User: The target is a PqqD family protein from Holdemanella, possibly just one domain of it.

Target sequence: MKLKDNFITHMSNGEQILVDVSGEFSGLIRNNESAARIVDCLKTETSVSKIVEQLSLEYEASNEELESAVKTVIDKLRSVGAIDE

Starting nanobody, numbered sequentially along the chain: QVQLQESGGGLVQAGGSLRLSCAASGTISSIYNMGWYRQAPGKEREFVATIFSSGSIRYADSVKGRFTISRDNAKNTVYLQMNSLKPEDTAVYYCAVRERGGSSSPYGYIYWGQGTQVTVSS

Computed backbone of the complex, before any changes:
Amino acid sequence: MKLKDNFITHMSNGEQILVDVSGEFSGLIRNNESAARIVDCLKTETSVSKIVEQLSLEYEASNEELESAVKTVIDKLRSVGAIDE
Amino acid sequence: QVQLQESGGGLVQAGGSLRLSCAASGTISSIYNMGWYRQAPGKEREFVATIFSSGSIRYADSVKGRFTISRDNAKNTVYLQMNSLKPEDTAVYYCAVRERGGSSSPYGYIYWGQGTQVTVSS
């Protein structure tokens, strides 16, 4: 799975701003630092398990906590059509 | 408010060594971790190594046994000793410092350096 190319990220005041430049999604997504890291991992073809493995190097959190956070972010992105399966 | 200054990059032959330094200046309220990322041309930025305020250390599998991260708390400086360098280690190396979260975020702000070029020739 991968973030669709028309969804562009930008950092502003410690938040990641995600925008659909195609105009299909007219909203704006604001991500905190950890959600932003998950979105950045999705800029290349990946999976839930690969993202969790990567984040376990960058954060002192359990695999269960990381998996829950990753799935939550992915589900939100799917709900706005941002994921390329 | 925080500035990161990387140094120690350069051109080196395969099998050689380099030591990167990153000095943090400005006001840092509480550090969560300090570490290194790298980005090769045409690739996404990838994790290399980090040292947490707890003292725990993590390495990417591709650098384990060759790279050593260390920290000088008195100088707010993190180091990356890179041994047995390979052409695949060629990249811009970025220092990163992550603050602990405050009332508005579970994790604090992440600060990035401007990067230092490491080139390993075959």
């Amino acid at each position: 799975m991968k973030l669709k190319d028309n969804f562009i990220t930008h950092m502003s005041n410690g938040e990641q701003i995600l925008v659909d430049v195609s105009g299909e999604f007219s909203g704006l997504i604001r991500n905190n630092e950890s959600a932003a890291r998950i979105v950045d991992c999705l800029k290349t073809e990946t999976s839930v398990s690969k993202i969790v493995e990567q984040l376990s190097l960058e954060y002192e959190a359990s695999n269960e906590e990381l998996e829950s956070a990753v799935k939550t972010v992915i589900d939100k992105l799917r709900s706005v059509g941002a994921i390329d399966e | 408010q925080v500035q990161l200054q990387e140094s120690g990059g350069g051109l080196v032959q395969a099998g050689g060594s380099l030591r990167l330094s990153c000095a943090a200046s400005g006001t840092i309220s509480s550090i969560y971790n300090m570490g290194w990322y790298r980005q090769a041309p045409g690739k996404e930025r990838e994790f290399v190594a980090t040292i947490f305020s707890s003292g725990s250390i993590r390495y990417a599998d591709s650098v384990k046994g060759r790279f050593t991260i260390s920290r000088d708390n008195a100088k707010n400086t993190v180091y990356l000793q890179m041994n047995s360098l390979k052409p695949e280690d060629t990249a811009v190396y970025y220092c990163a410092v992550r603050e602990r979260g405050g009332s508005s975020s579970p994790y604090g702000y992440i600060y990035w350096g401007q990067g230092t070029q490491v080139t390993v020739s075959s």

Expert: All the structures and binding effects discussed here are computed predictions rather than measurements.

User: The first step changes the binder's tyrosine 109 to tryptophan. Tyr109, in CDR3, rests against target Gly14. Is the variant a tighter or a looser binder?

Expert: Neither; predicted affinity about matches the starting design, which stays the parent sequence. Trp109 also rests on Gly14, so the larger ring seems to add little.

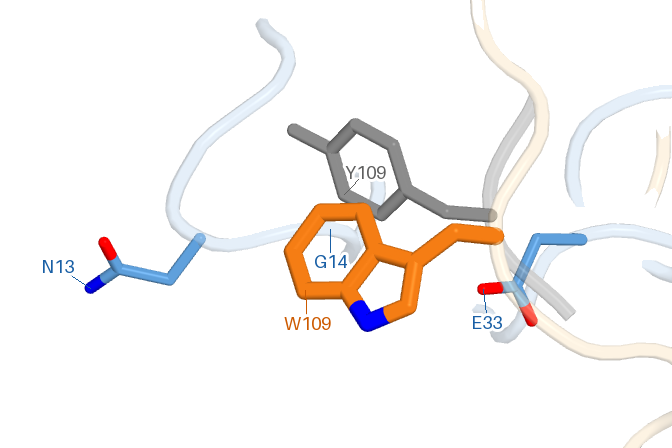
Tyrosine 109 to tryptophan near target Asn13, Gly14 and Glu33, with the old side chain gray, the new one orange and target residues blue. These views use one predicted model apiece and draw its polar contacts as dashes; the text counts only contacts that most of the models share.

User: Next come serine 56 to phenylalanine and tyrosine 109 to histidine. Ser56, in CDR2, hydrogen-bonds to target Glu60, and Tyr109 meets target Gly14. Is binding lost?

Expert: Yes, predicted binding declines, and the parent sequence stays. No reliable pose emerges. Phenylalanine cannot replace serine's hydrogen bond, a plausible cost, though histidine may contribute.

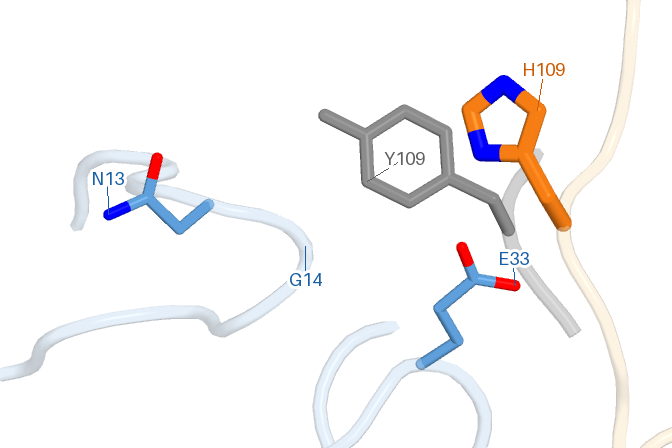
Tyrosine 109 to histidine near target Asn13, Gly14 and Glu33.

User: Take phenylalanine 52 to tryptophan with tyrosine 107 to phenylalanine. Phe52, in CDR2, lies across target Glu58, Tyr59 and Glu60; Tyr107 contacts target Ser34 and Tyr59. Which direction does binding move?

Expert: Downward in the prediction, so both are dropped. The binder's placement becomes uncertain. Tryptophan may fit poorly where phenylalanine sits, but the mutations cannot be separated.

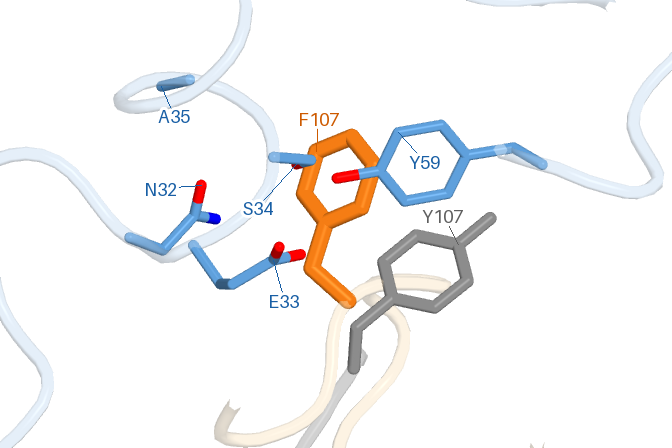
Tyrosine 107 to phenylalanine, overlaid on the earlier pose, near target Asn32, Glu33, Ser34, Ala35 and Tyr59.

User: What about tyrosine 109 to arginine and isoleucine 110 to glutamine? The old residues touch target Gly14 and Glu33, respectively. Tighter or looser?

Expert: Much tighter, as modelled, making this the parent sequence. Both new residues only graze target Glu33. Binder Arg98 gains a hydrogen bond to target Tyr59, while binder Asn33 loses its bond to the target's Glu58 backbone. Polar or positive side chains may suit this acidic neighborhood, but the contacts hardly explain so large a gain.

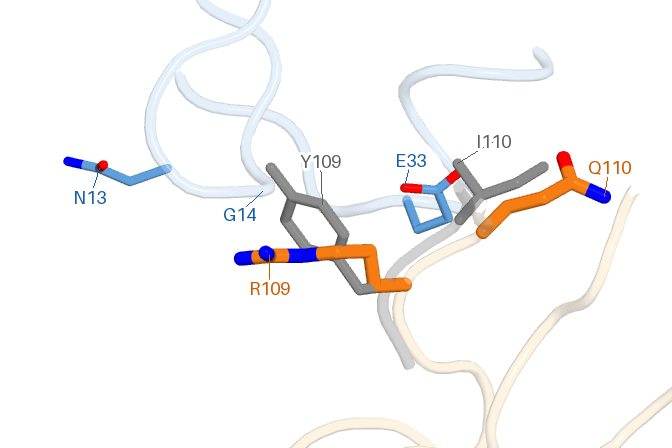
Tyrosine 109 to arginine and isoleucine 110 to glutamine near target Asn13, Gly14 and Glu33.

User: Now tyrosine 32 to phenylalanine, in CDR1. Tyr32 leans on target Tyr59 and hydrogen-bonds to the target's Glu60 backbone. Does binding suffer?

Expert: Yes, predicted binding falls sharply, and Tyr32 stays. The variant has no dependable pose. Only a hydroxyl is removed, suggesting that its hydrogen bond helps secure this arrangement.

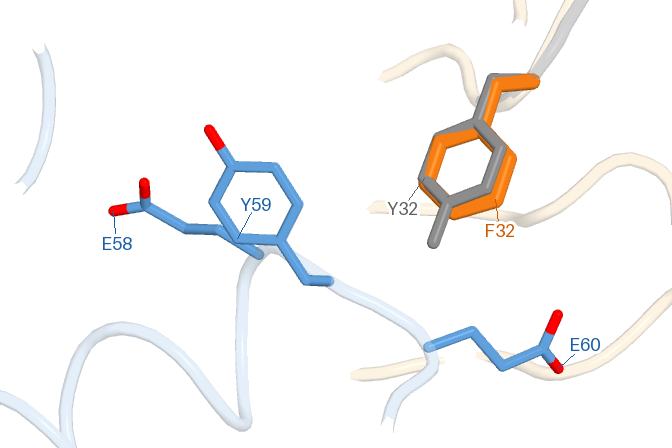
Tyrosine 32 to phenylalanine, overlaid on the earlier pose, near target Glu58, Tyr59 and Glu60.

User: This step pairs asparagine 33 to tyrosine with phenylalanine 52 to alanine. Asn33 brushes target Glu58, and Phe52 covers target Glu58 through Glu60. Which way does binding go?

Expert: Steeply downward, by prediction, and neither is kept. The complex is left undefined. Alanine removes the ring covering that target loop, a likely cost, and tyrosine could add crowding.

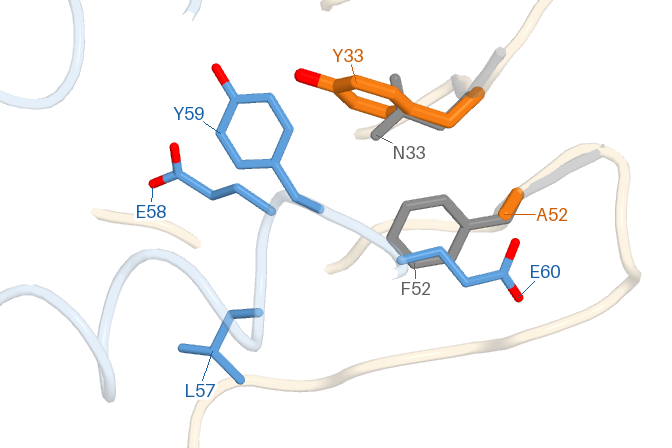
Asparagine 33 to tyrosine and phenylalanine 52 to alanine, overlaid on the earlier pose, near target Leu57 through Glu60.

User: Consider arginine 58 to lysine and arginine 109 to tyrosine. Binder Arg58 lies against target Leu57, while Arg109 skims target Glu33. Is the variant tighter or looser?

Expert: Far looser in the model, so the parent sequence stands. No convincing pose forms. Lysine keeps the charge but lacks arginine's flat end for packing, and tyrosine undoes part of the earlier successful pair. Either could matter.

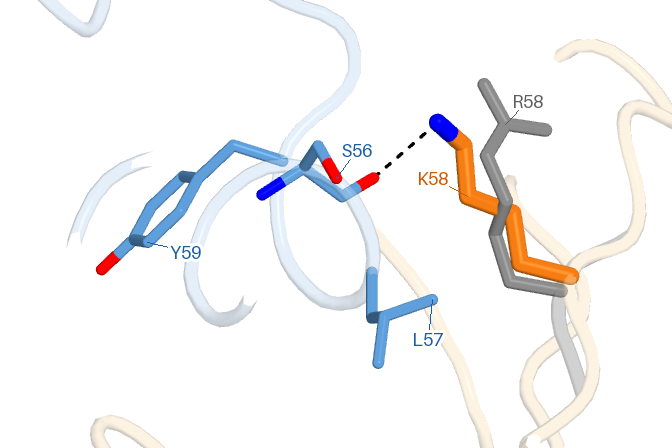
Arginine 58 to lysine near target Ser56, Leu57 and Tyr59.

User: And proline 106 to leucine? Pro106, in CDR3, has no lasting contact with the target. Is binding lost?

Expert: Yes, computed binding declines, and the mutation is set aside. Yet Leu106 contacts target Tyr59 and Leu66, and its backbone hydrogen-bonds to target Ser34. Binder Tyr32 also gains packing against target Glu60, and binder Gln110 a backbone hydrogen bond to target Glu33. These contacts do not explain the decline; losing proline's rigidity might.

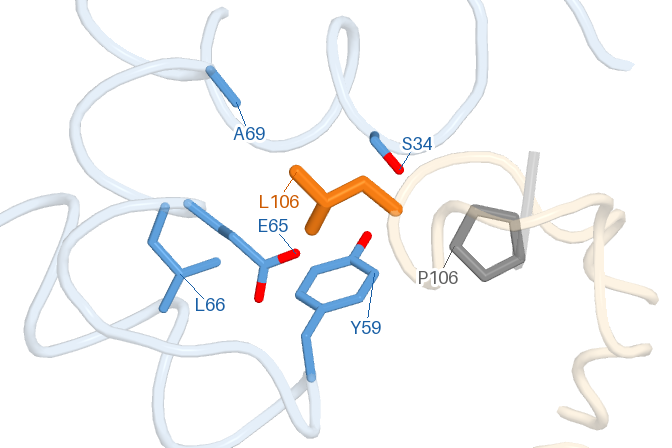
Proline 106 to leucine, with the old binder overlaid on the new pose, near target Ser34, Tyr59, Glu65, Leu66 and Ala69.

User: Now combine serine 56 to lysine, glycine 101 to threonine, serine 105 to proline and proline 106 to leucine. Ser56 hydrogen-bonds to target Glu60, Ser105 grazes target Asn32, and the others make no consistent contact. Which direction does binding move?

Expert: Upward, as predicted, and this becomes the parent sequence. The pose shifts. Leu106 meets target Ser34, Tyr59 and Glu65, with a backbone hydrogen bond to Ser34. Pro105 rests on target Tyr59, Lys56 just reaches target Glu60, and Thr101 finds no steady partner.

Binder Tyr32 loses its packing and hydrogen bond. Binder Arg98 loses its salt bridge to target Glu33 but bonds to the target's Glu58 backbone. Binder Glu44 pairs with target Lys43, while nearing the like-charged target Asp40. Since Leu106 alone is unfavorable, context seems to matter: perhaps Pro105 restores loop stiffness, though no mutation can be credited individually.

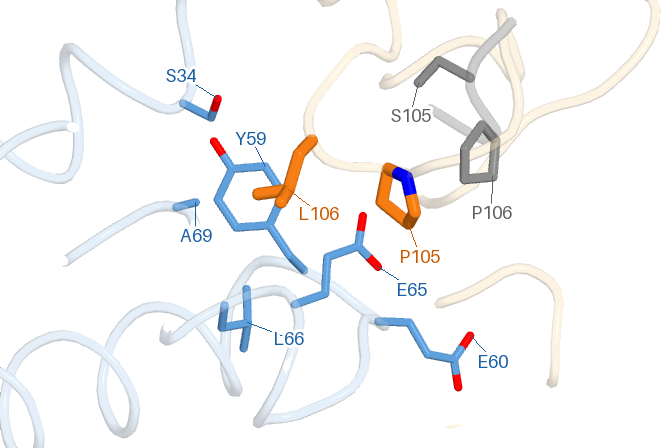
Proline 106 to leucine and serine 105 to proline, with the old binder overlaid on the new pose, near target Ser34, Tyr59, Glu60, Glu65 and Leu66.

User: Try phenylalanine 52 to tyrosine. Phe52 still spans target Glu58 through Glu60. Tighter or looser?

Expert: Much looser, by prediction, so Phe52 stays. No trustworthy pose remains. An added hydroxyl is the only difference, suggesting a snug site that needs a plain nonpolar ring.

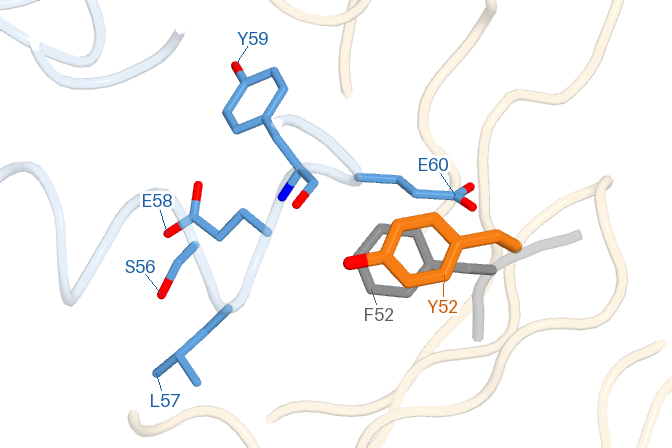
Phenylalanine 52 to tyrosine near target Ser56 through Glu60.

User: What of isoleucine 28 to leucine? This CDR1 residue has no regular contact with the target. Is binding lost?

Expert: No, predicted binding is preserved, and the parent sequence is unchanged. Leu28 also makes no stable contact, which probably explains the indifference.

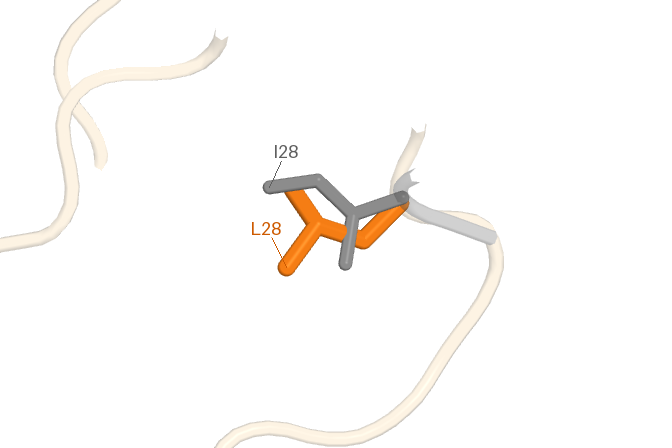
Isoleucine 28 to leucine, with no target residue close enough to be drawn.

User: Next is tyrosine 107 to aspartate. Tyr107 now only brushes target Asn32. Where does binding move?

Expert: Upward in the model, giving a new parent sequence. Asp107 likewise only brushes Asn32. However, binder Arg98 regains its salt bridge with target Glu33, binder Pro105 moves from target Tyr59 to Glu60, and binder Glu44 no longer sits close to target Asp40. The benefit looks indirect, perhaps from CDR3 resettling without the bulky ring.

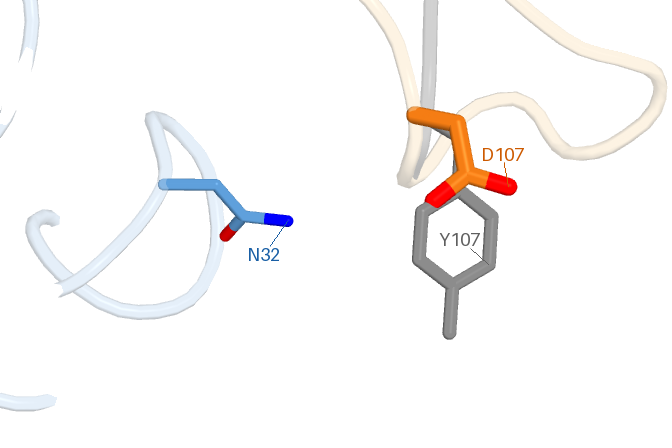
Tyrosine 107 to aspartate near target Asn32.

User: Take phenylalanine 52 to methionine, lysine 56 to arginine, leucine 106 to alanine and glycine 108 to leucine. Phe52 covers target Glu58 through Glu60, and Lys56 now forms a salt bridge with Glu60. Leu106 holds target Ser34 and Tyr59, while Gly108 grazes target Glu33. Tighter or looser?

Expert: Predicted to be far looser, so none carries forward. The pose is unresolved. Giving up both the Phe52 ring and Leu106's bulk probably weakens packing around target Tyr59, though the other mutations may contribute.

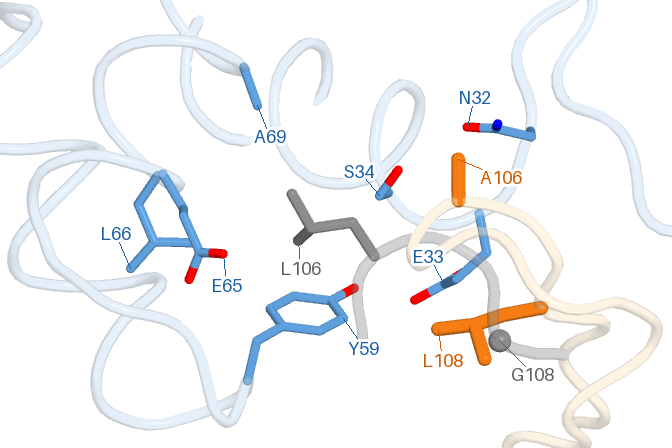
Leucine 106 to alanine and glycine 108 to leucine near target Glu33, Ser34, Tyr59, Glu65 and Leu66.

User: Then phenylalanine 52 to tyrosine, arginine 58 to aspartate, arginine 98 to glutamine and aspartate 107 to serine. On the target, Phe52 covers Glu58 through Glu60, Arg58 touches Leu57, and Asp107 skims Asn32. Arg98 pairs with target Glu33, bonds to the Glu58 backbone and lies against Tyr59. Is binding lost?

Expert: Yes, modelled binding drops heavily, and the parent sequence holds. There is no credible pose. Tyr52 is already costly alone, and removing arginines facing an acidic surface plausibly adds to the damage.

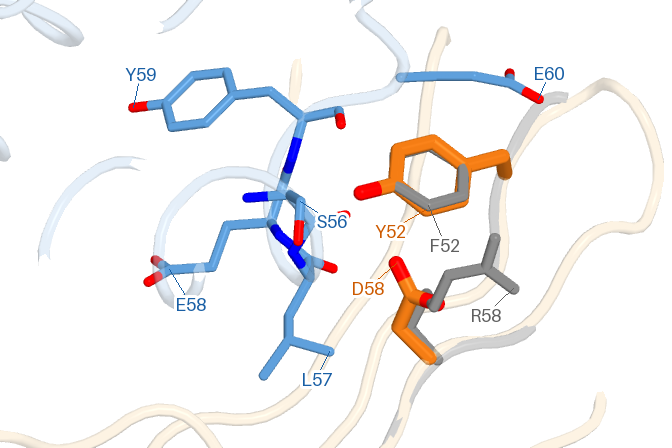
Phenylalanine 52 to tyrosine and arginine 58 to aspartate, overlaid on the earlier pose, near target Ser56 through Glu60.

User: How about threonine 50 to leucine with glycine 108 to histidine? The old residues lightly touch target Leu57 and Glu33, respectively. Which direction does binding move?

Expert: Sharply downward, in the prediction, and both are discarded. Leu50 meets target Glu58, while His108 contacts target Glu33, Ser34 and Tyr59, hydrogen-bonding to Tyr59. Binder Tyr32 and Asn33 recover their original contacts. But binder Arg98 loses its salt bridge to target Glu33, and binder Gln110 its packing there, which may outweigh the additions.

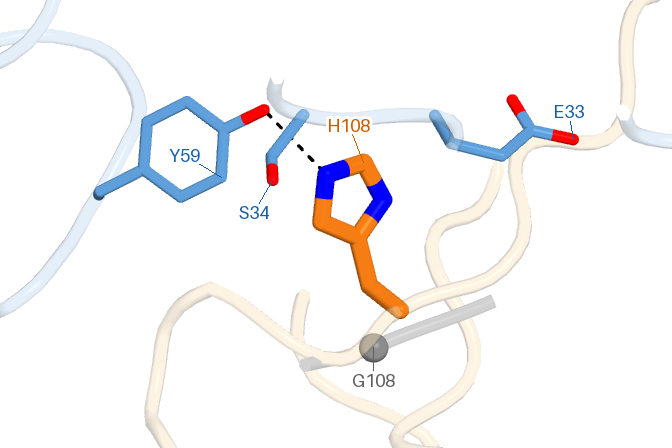
Glycine 108 to histidine near target Glu33, Ser34 and Tyr59.

User: Consider serine 54 to leucine, tyrosine 59 to phenylalanine, leucine 106 to proline and glycine 108 to lysine. Ser54 hydrogen-bonds to target Glu60, and the binder's Tyr59 grazes target Leu57. Leu106 holds target Ser34 and Tyr59; Gly108 brushes target Glu33. Tighter or looser?

Expert: Much looser, as computed, leaving the parent sequence in place. The binder finds no clear placement. Leucine lacks serine's hydroxyl and proline lacks a backbone NH, so lost hydrogen bonds are a possible cause.

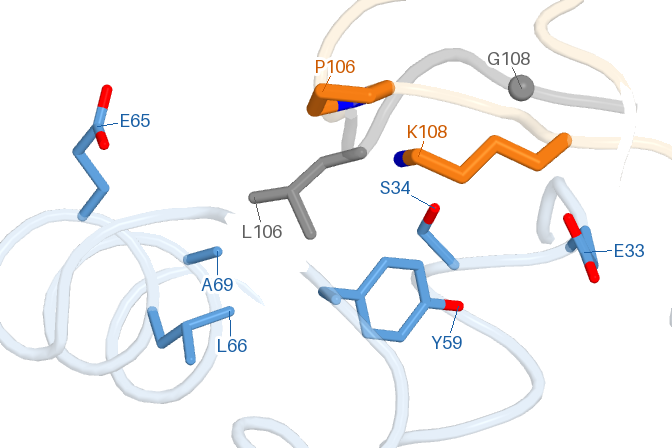
Leucine 106 to proline and glycine 108 to lysine near target Glu33, Ser34, Tyr59, Glu65 and Leu66.

User: Now phenylalanine 52 to valine, arginine 98 to phenylalanine, proline 105 to threonine and glycine 108 to proline. On the target, Phe52 spans Glu58 through Glu60, Arg98 engages Glu33, Glu58 and Tyr59, Pro105 rests on Glu60, and Gly108 skims Glu33. Does binding suffer?

Expert: Yes, predicted binding falls steeply, and none is kept. No reliable pose emerges. Valine offers less surface, phenylalanine cannot form a salt bridge, and moving a proline may reshape CDR3; their shares are unknown.

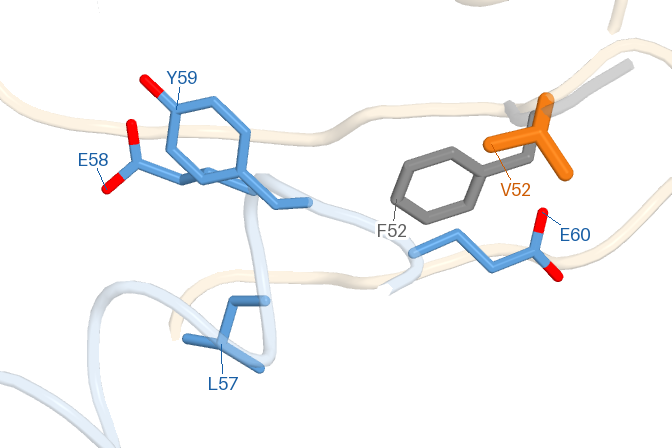
Phenylalanine 52 to valine, overlaid on the earlier pose, near target Leu57 through Glu60.

User: Which design comes out best, and what does this target want?

Expert: The best is the parent sequence reached with tyrosine 107 to aspartate: QVQLQESGGGLVQAGGSLRLSCAASGTISSIYNMGWYRQAPGKEREFVATIFSSGKIRYADSVKGRFTISRDNAKNTVYLQMNSLKPEDTAVYYCAVRERTGSSPLDGRQYWGQGTQVTVSS

It carries Lys56, Thr101, Pro105, Leu106, Asp107, Arg109 and Gln110. It is predicted to bind far better than the starting design, with moderate confidence in the interface.

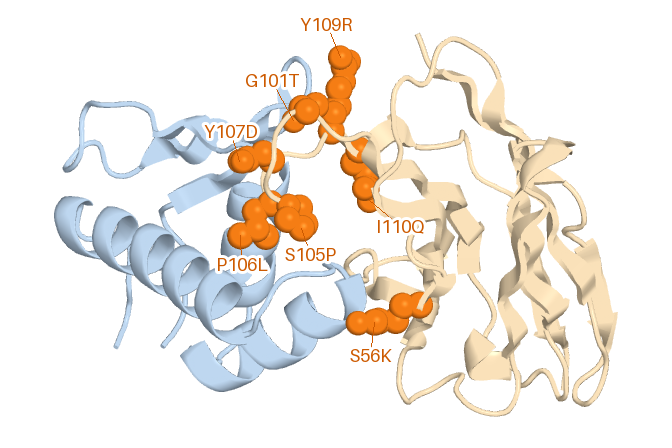
The whole final complex, with the target pale blue, the binder pale orange and side chains that differ from the start as orange spheres.

The predictions favor a binder that grips the target's Leu57 through Glu60, along with Glu33 and Ser34. Binder Phe52 supplies a plain aromatic ring across Glu58 through Glu60, and every variant replacing it fares worse. The binder's framework Tyr37 and Phe47, never varied, and its Arg58 cover target Leu57 and Glu58.

The target's acids appear to want hydrogen-bond donors and positive charge: binder Ser54 and Lys56 at Glu60, and binder Arg98 at Glu33. In CDR3, the predictions favor Leu106 against target Ser34 and Tyr59 when it arrives with Pro105, Thr101 and Lys56, along with aspartate over tyrosine at 107 and the polar pair Arg109 and Gln110.

They disfavor even an added hydroxyl at binder position 52. Replacing Arg58, Arg98 or Gly108 also looks risky, although those mutations only appear in combinations. Extra contacts alone are a poor guide, since variants that add them can still be predicted to bind more weakly.